# Side chains at a flavin reductase-like surface

An asparagine on a helix, with tyrosines close by, sits in the middle of this site on the target, a flavin reductase like domain-containing protein from Euryarchaeota. A 71-residue minibinder meets it with two helices and a trailing loop. Every structure and outcome here is computed, and none comes from a binding experiment.

Target sequence: MRFYQLHPQVVVLIGTATEEKENFMPAAWASPLSFKPPLFGVAISPKRYTYNAILASEEFTVNYCTLEMADIVARTGEVSGRVVNKKEKFNIKTRRGEVVKAPVVEGCYAHLECKLKDYFEVGDHFLFVGEVLKFSHDLKDLKPLIYLWEDTYTTISDVRILKPREK

Starting binder: DRERLRRFREFAKKARKNYRRLLRELRKRAKREGMSRKEYRRLVDLIWASYDKSLAKAFGSLGEPDRFLVQ

Co-folded model of the target and the binder:
């Protein structure tokens, strides 16, 4: 096992829209980066359709996946948006973003609508940095999709709620 | 290195501007000529393919995507 094969990481779908089509790419190498300005980063290989799509549109959505979406996530990761219309092939239900043209995936527990701010080469990937223009969530009965390794997924189990120490 | 990143970013900016320019010209032509939906779609796909190939070619082979499910 290599260091980058040991996740656990929450899984998102990166949504894009161009004049050609809408596309979705699963990603685990993604995180909030800044409070002010509000920034989110995702590492994307330059070999991906989504790489070119974000550069063309300068917008993307971040769709936080639930455990029950594991099959959709796996299927979207096995094919290229360059040769497949993933929305149609996998019947991905979407709505239009409120502030961006990129689609928002229904059934997720949270969404970010982002405008591309900058991008940086980091080894064999580029870190895409988006300014978060809109955040929405529904965390009732939260079961986030967590990728481990290989084709293995999990979610959260025991929750610990810590309180400040009292004197 | 920094110089290779700078050259790629400059190329990517030019490719994006050309892509957007071609789409604007296509939209104007489609409105002016009453272009069919099928022909419009065909030209959109050609413009995208040119843009997509130019970026893939300019990037070169920095590395292959690994086989992680998500990246």
């Amino acid at each position: 096992m290599r260091f980058y094969q040991l996740h656990p990481q929450v899984v998102v779908l990166i949504g894009t829209a161009t004049e050609e089509k809408e596309n979705f790419m699963p990603a685990a190498w993604a995180s909030p980066l800044s409070f002010k300005p509000p920034l989110f980063g995702v590492a994307i290989s330059p070999k991906r359709y989504t790489y070119n799509a974000i550069l063309a549109s300068e917008e993307f959505t971040v769709n936080y996946c639930t455990l029950e979406m594991a099959d959709i996530v796996a299927r979207t990761g096995e094919v290229s948006g360059r040769v497949v219309n993933k929305k149609e092939k996998f019947n991905i239900k979407t709505r239009r973003g409120e502030v961006v043209k990129a689609p928002v995936v229904e059934g997720c527990y949270a969404h970010l609508e982002c405008k591309l701010k900058d991008y940086f080469e980091v080894g064999d990937h580029f870190l895409f940095v988006g300014e978060v223009l809109k955040f929405s969530h529904d965390l009732k009965d939260l079961k986030p999709l967590i990728y481990l390794w290989e084709d293995t997924y999990t979610t959260i189990s025991d929750v610990r709620i810590l309180k400040p120490r009292e004197k | 290195d920094r110089e290779r990143l700078r050259r790629f970013r400059e190329f990517a900016k030019k490719a994006r501007k050309n892509y957007r320019r071609l789409l604007r010209e296509l939209r104007k032509r489609a409105k002016r000529e009453g272009m069919s939906r099928k022909e419009y779609r065909r030209l959109v796909d050609l413009i995208w393919a040119s843009y997509d190939k130019s970026l893939a070619k300019a990037f070169g082979s920095l590395g292959e995507p690994d086989r992680f499910l998500v990246q």

## Charged contacts and the trailing loop

Should R9K be considered a gain-of-binding variant? Yes, it is predicted to gain binding and becomes the current lead. On binder helix 1, lysine repeats arginine's salt bridge to target D118, along with its packing and backbone hydrogen bond to target Y119. Elsewhere, binder W48 picks up target A56, while binder L5 and F8 lose target E121 and F126, respectively. These contacts do not clearly explain the gain.

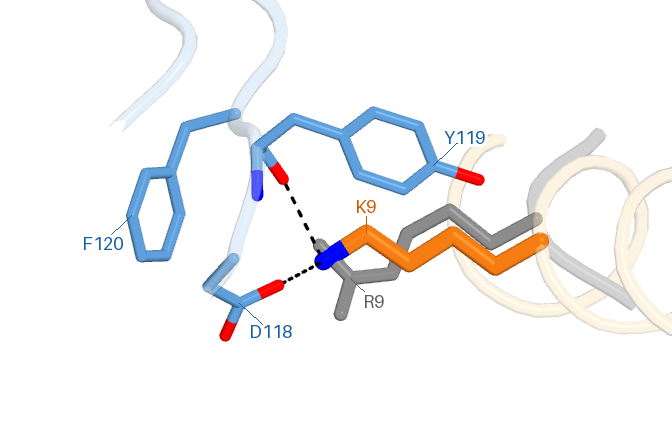
R9K beside target D118, Y119 and F120, with the old side chain gray, the new one orange and target residues blue. Only one of the repeated predictions is pictured each time, with dashes for its possible hydrogen bonds; the text counts only contacts that most of the models share.

Would D45N tighten or loosen the grip on the target? Loosen it greatly, by prediction. Binder D45, on helix 2, lies near the like-charged target E20, so a neutral amide might seem helpful. Yet the variant cannot be placed reliably, a result this contact leaves unexplained.

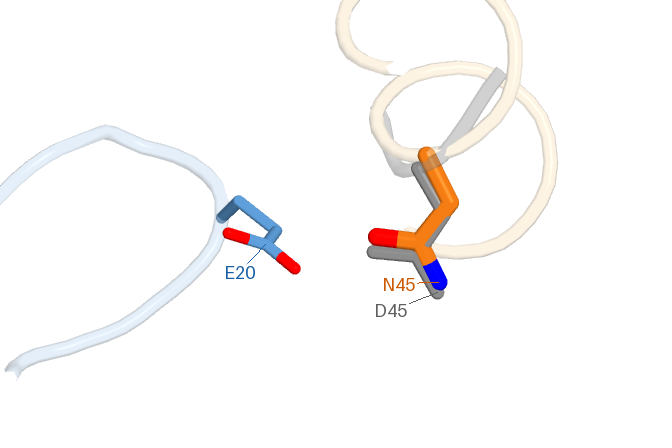
D45N near target E20, with the variant laid onto the earlier pose.

Is binding gained or reduced with R4Q, L69E and Q71N together? Predicted binding is reduced. Binder position 4, on helix 1, loses its salt bridge to target E121. In the binder's loop, E69 trades packing on target Y147 for packing and a salt bridge with target R48, while the shorter N71 gives up hydrogen bonds to target W29, S45 and H125. The losses may outweigh the new bridge, but no single swap can be blamed.

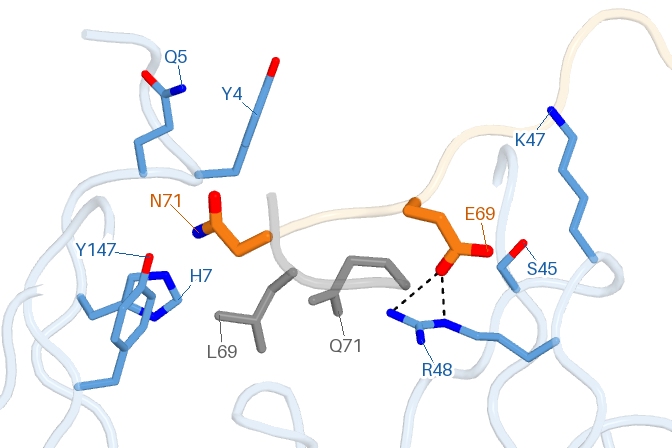
Q71N and L69E near target S45, K47, R48 and Y147, with the old binder laid onto the new pose.

## The target's helix and its flanks

Should Y51S count as a gain-of-binding variant? No, it is predicted to lose binding heavily. Binder Y51, on helix 2, rests against target N52 and A56 and hydrogen-bonds to their backbone. With serine, no dependable pose emerges, probably because so short a side chain cannot fill the ring's space.

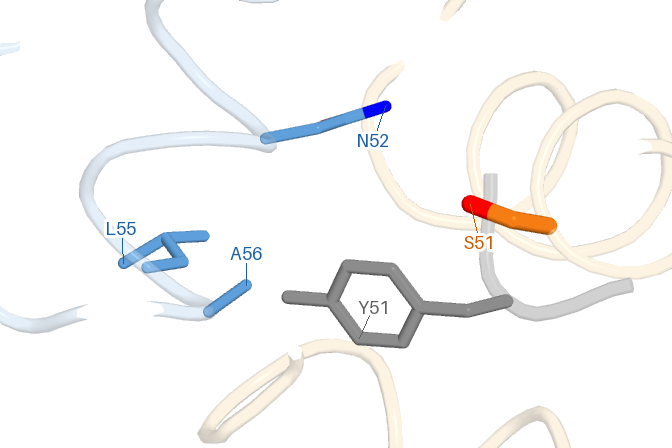
Y51S laid onto the earlier pose, beside target N52, L55 and A56.

Would K9I tighten or loosen the grip? It is expected to loosen it sharply, and the binder's placement becomes uncertain. Isoleucine is branched and uncharged, so losing lysine's reach and its salt bridge to target D118 is a plausible cause.

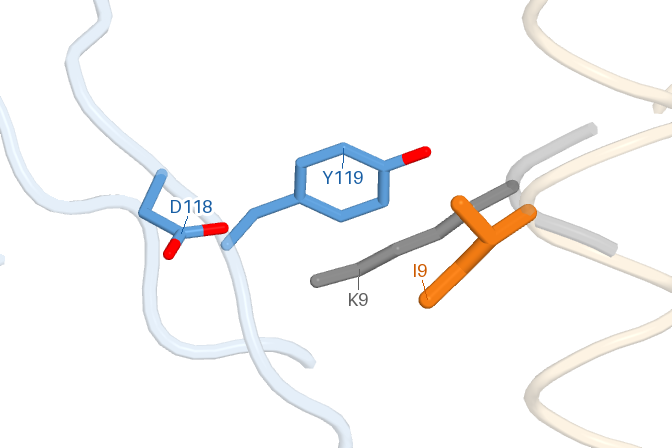
K9I beside target D118 and Y119.

Is binding gained or reduced with R27S? Neither; predicted binding is about the same, and the current lead keeps R27. This helix 1 arginine forms a salt bridge with target E19, whereas serine makes no lasting contact. The bridge seems dispensable, perhaps because other binder residues also hold that glutamate.

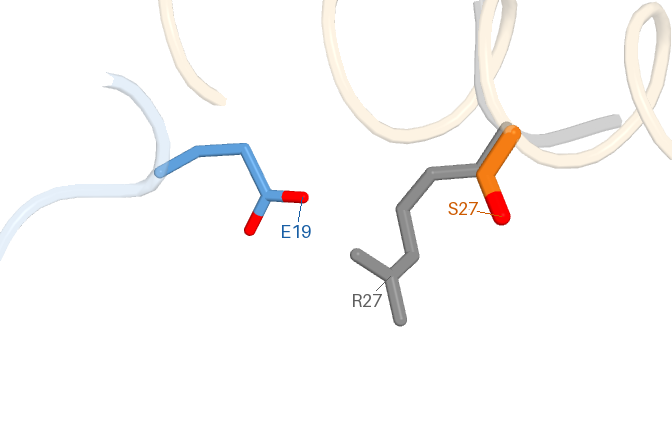
R27S beside target E19.

Should R67Y be considered a gain-of-binding variant? No, its computed effect is roughly neutral, and R67 stays. Neither side chain at this binder loop position touches the target consistently in this comparison.

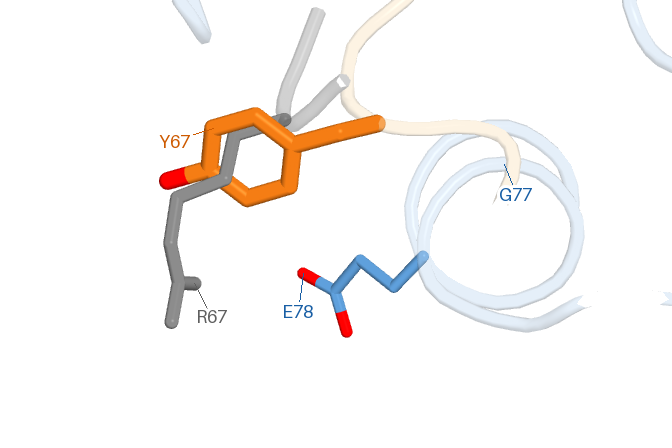
R67Y with target G77 and E78.

Would A12V tighten or loosen the grip? It tightens the modelled grip and joins K9 in the current lead. On helix 1, alanine only grazes target L55 and Y119, while valine's extra methyl groups settle against that leucine, probably filling a hydrophobic gap. The pose also shifts: binder F8 regains target F126, binder R20 forms a salt bridge with target E58, and binder R16 loses a hydrogen bond to the backbone of target A56.

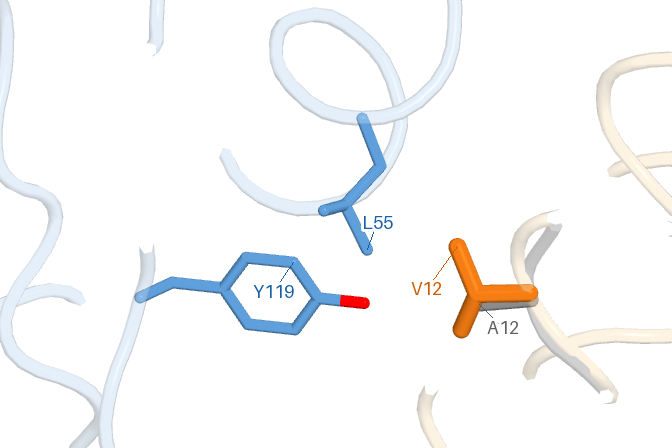
A12V beside target L55 and Y119.

## The target's acidic loop and strand

Is binding gained or reduced with Y40W? Greatly reduced, in the prediction. Binder Y40, on helix 2, hydrogen-bonds to target E19. Tryptophan is bulkier and lacks the hydroxyl, and either difference might explain why the variant finds no convincing position.

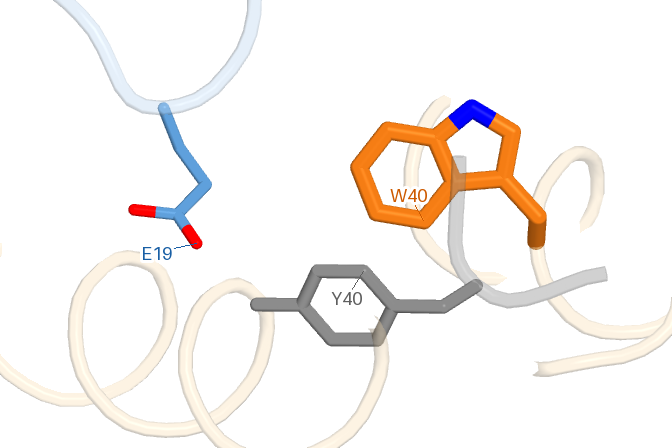
Y40W laid onto the earlier pose, next to target E19.

Should K9R be considered a gain-of-binding variant? No, restoring arginine with V12 present brings a large predicted loss. Both side chains make the same contacts with target D118 and Y119, so the reason lysine is preferred remains unclear.

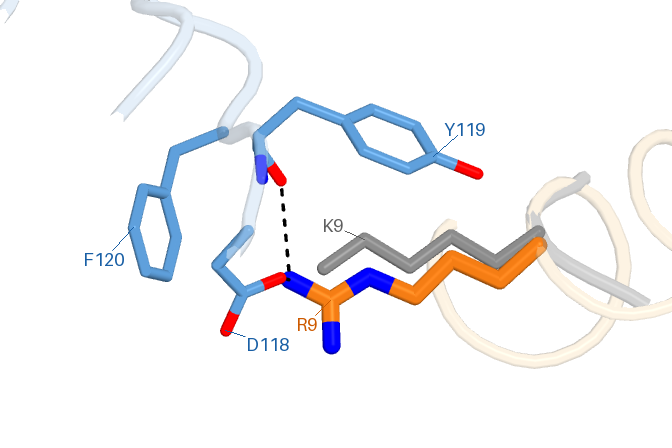
K9R beside target D118, Y119 and F120.

## Around target N52 and F126

Would L55A tighten or loosen the grip? It is predicted to loosen it severely. Binder L55, on helix 2, leans on target N52. Alanine leaves the complex without a trustworthy pose, suggesting that this position needs a longer nonpolar side chain.

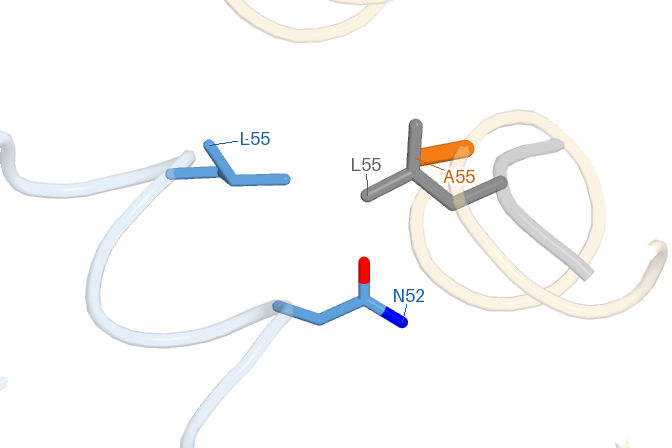
Binder swap L55A beside target N52 and L55.

Is binding gained or reduced with Y40F, D52W and L55M together? Computed binding is reduced, and the pose shifts. Without a hydroxyl, binder F40 merely brushes target E19. Binder W52 lies against target Y49, N52 and R82, but forfeits aspartate's hydrogen bond to N52 and salt bridge to R82. Binder M55 still touches target N52. The lost polar bonds may be responsible, though these helix 2 swaps cannot be judged separately.

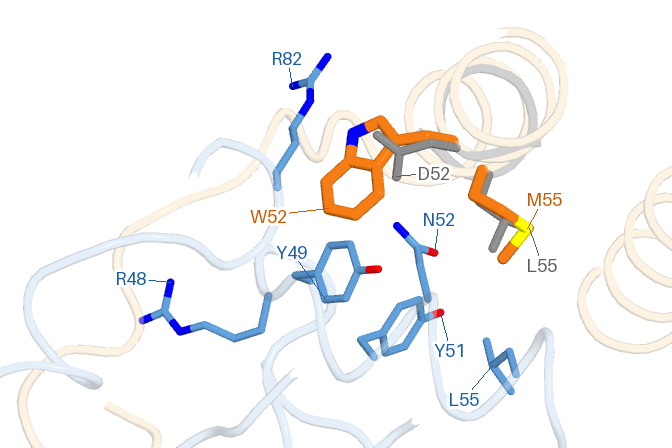
D52W and L55M near target Y49, N52, L55 and R82.

Should W48F count as a gain-of-binding variant? No, predicted binding falls steeply. From helix 2, binder W48 spans target T18, E20, Y49, N52 and A53. Phenylalanine reaches only E20 and Y49, so its smaller ring apparently covers too little of this surface.

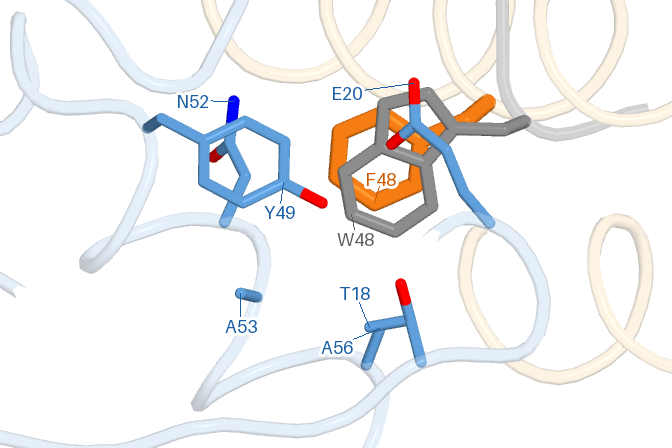
W48F among target T18, E20, Y49, N52, A53 and A56.

Would F8Y, N18E and Y51F together tighten or loosen the grip? They are predicted to tighten it, and all three enter the current lead. On helix 1, binder Y8 stays against target F126 and adds a hydrogen bond to target Y51, while position 18 has no stable contact before or after. Binder F51 loses tyrosine's hydrogen bonds but still covers target N52 and A56, which suggests, given the serine result, that the ring matters more than the hydroxyl. Binder W48 also gains a hydrogen bond to target E20, and binder L55 now meets target L55. The credit belongs to the swaps as a group.

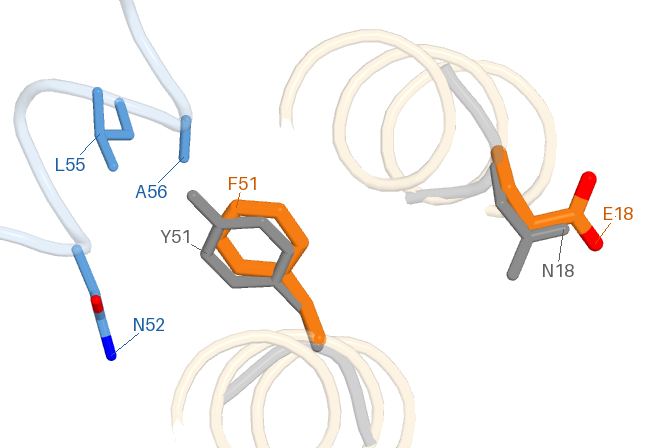
Binder swaps Y51F and N18E, with target N52, L55 and A56.

Is binding gained or reduced with F59M? Gained, by prediction, so M59 joins the current lead. On helix 2, methionine keeps phenylalanine's contacts with target P46 and F126 and adds target Y51, perhaps because a flexible chain fits better among these rings. Binder V70 also comes to rest on target K47.

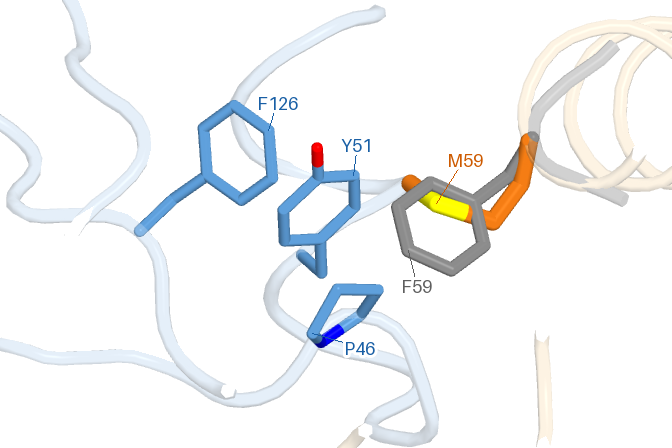
F59M beside target P46, Y51 and F126.

Should W48M be considered a gain-of-binding variant? No, it is expected to bind far less well. Binder W48 covers target T18, E20, Y49, N52 and A56 in the current lead, and methionine yields no reliable pose. As with phenylalanine, the likely shortfall is the loss of tryptophan's broad, flat face.

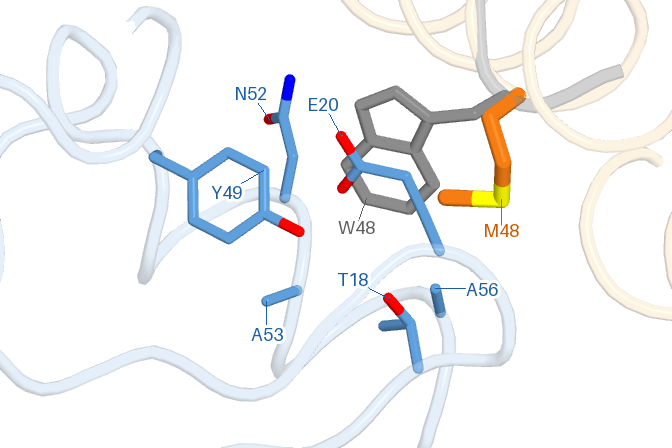
W48M laid onto the earlier pose, among target T18, E20, Y49, N52, A53 and A56.

## The whole interface

The best design overall carries F8Y, R9K, A12V, N18E, Y51F and F59M. It is predicted to be far better than the starting binder, and its interface is modelled with confidence.

Final binder: DRERLRRYKEFVKKARKEYRRLLRELRKRAKREGMSRKEYRRLVDLIWASFDKSLAKAMGSLGEPDRFLVQ

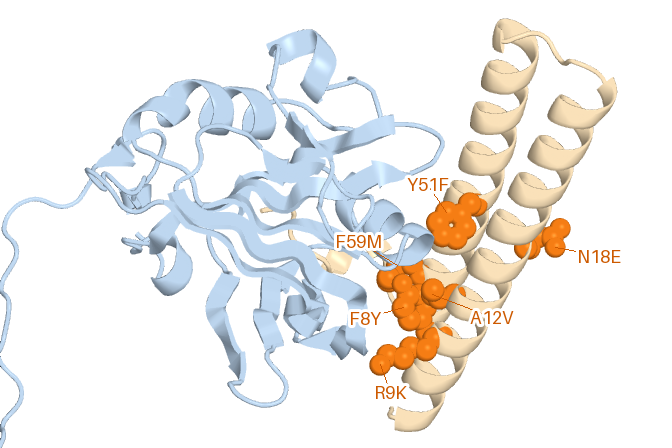
The final complex, with the target pale blue, the binder pale orange and side chains that differ from the start as orange spheres.

The predictions favor large side chains on binder helix 2 around target N52: tryptophan at 48, an aromatic ring at 51 and leucine at 55, with methionine at 59 reaching target P46, Y51 and F126. On helix 1, they favor lysine at 9 opposite target D118 and valine at 12 against target L55. Tyrosine at 8 also fits, though it is supported only as part of a group.

Among the binder's polar contacts, the predictions favor keeping Y40 by target E19, D45 despite its acidic neighbor and, less certainly, D52 by target N52 and R82. Binder positions 27 and 67 each tolerate the swap tried. The changes to avoid are shrinking binder 48, cutting 51 or 55 down to a small residue, placing tryptophan at 40 or asparagine at 45, and replacing K9 with isoleucine or even arginine.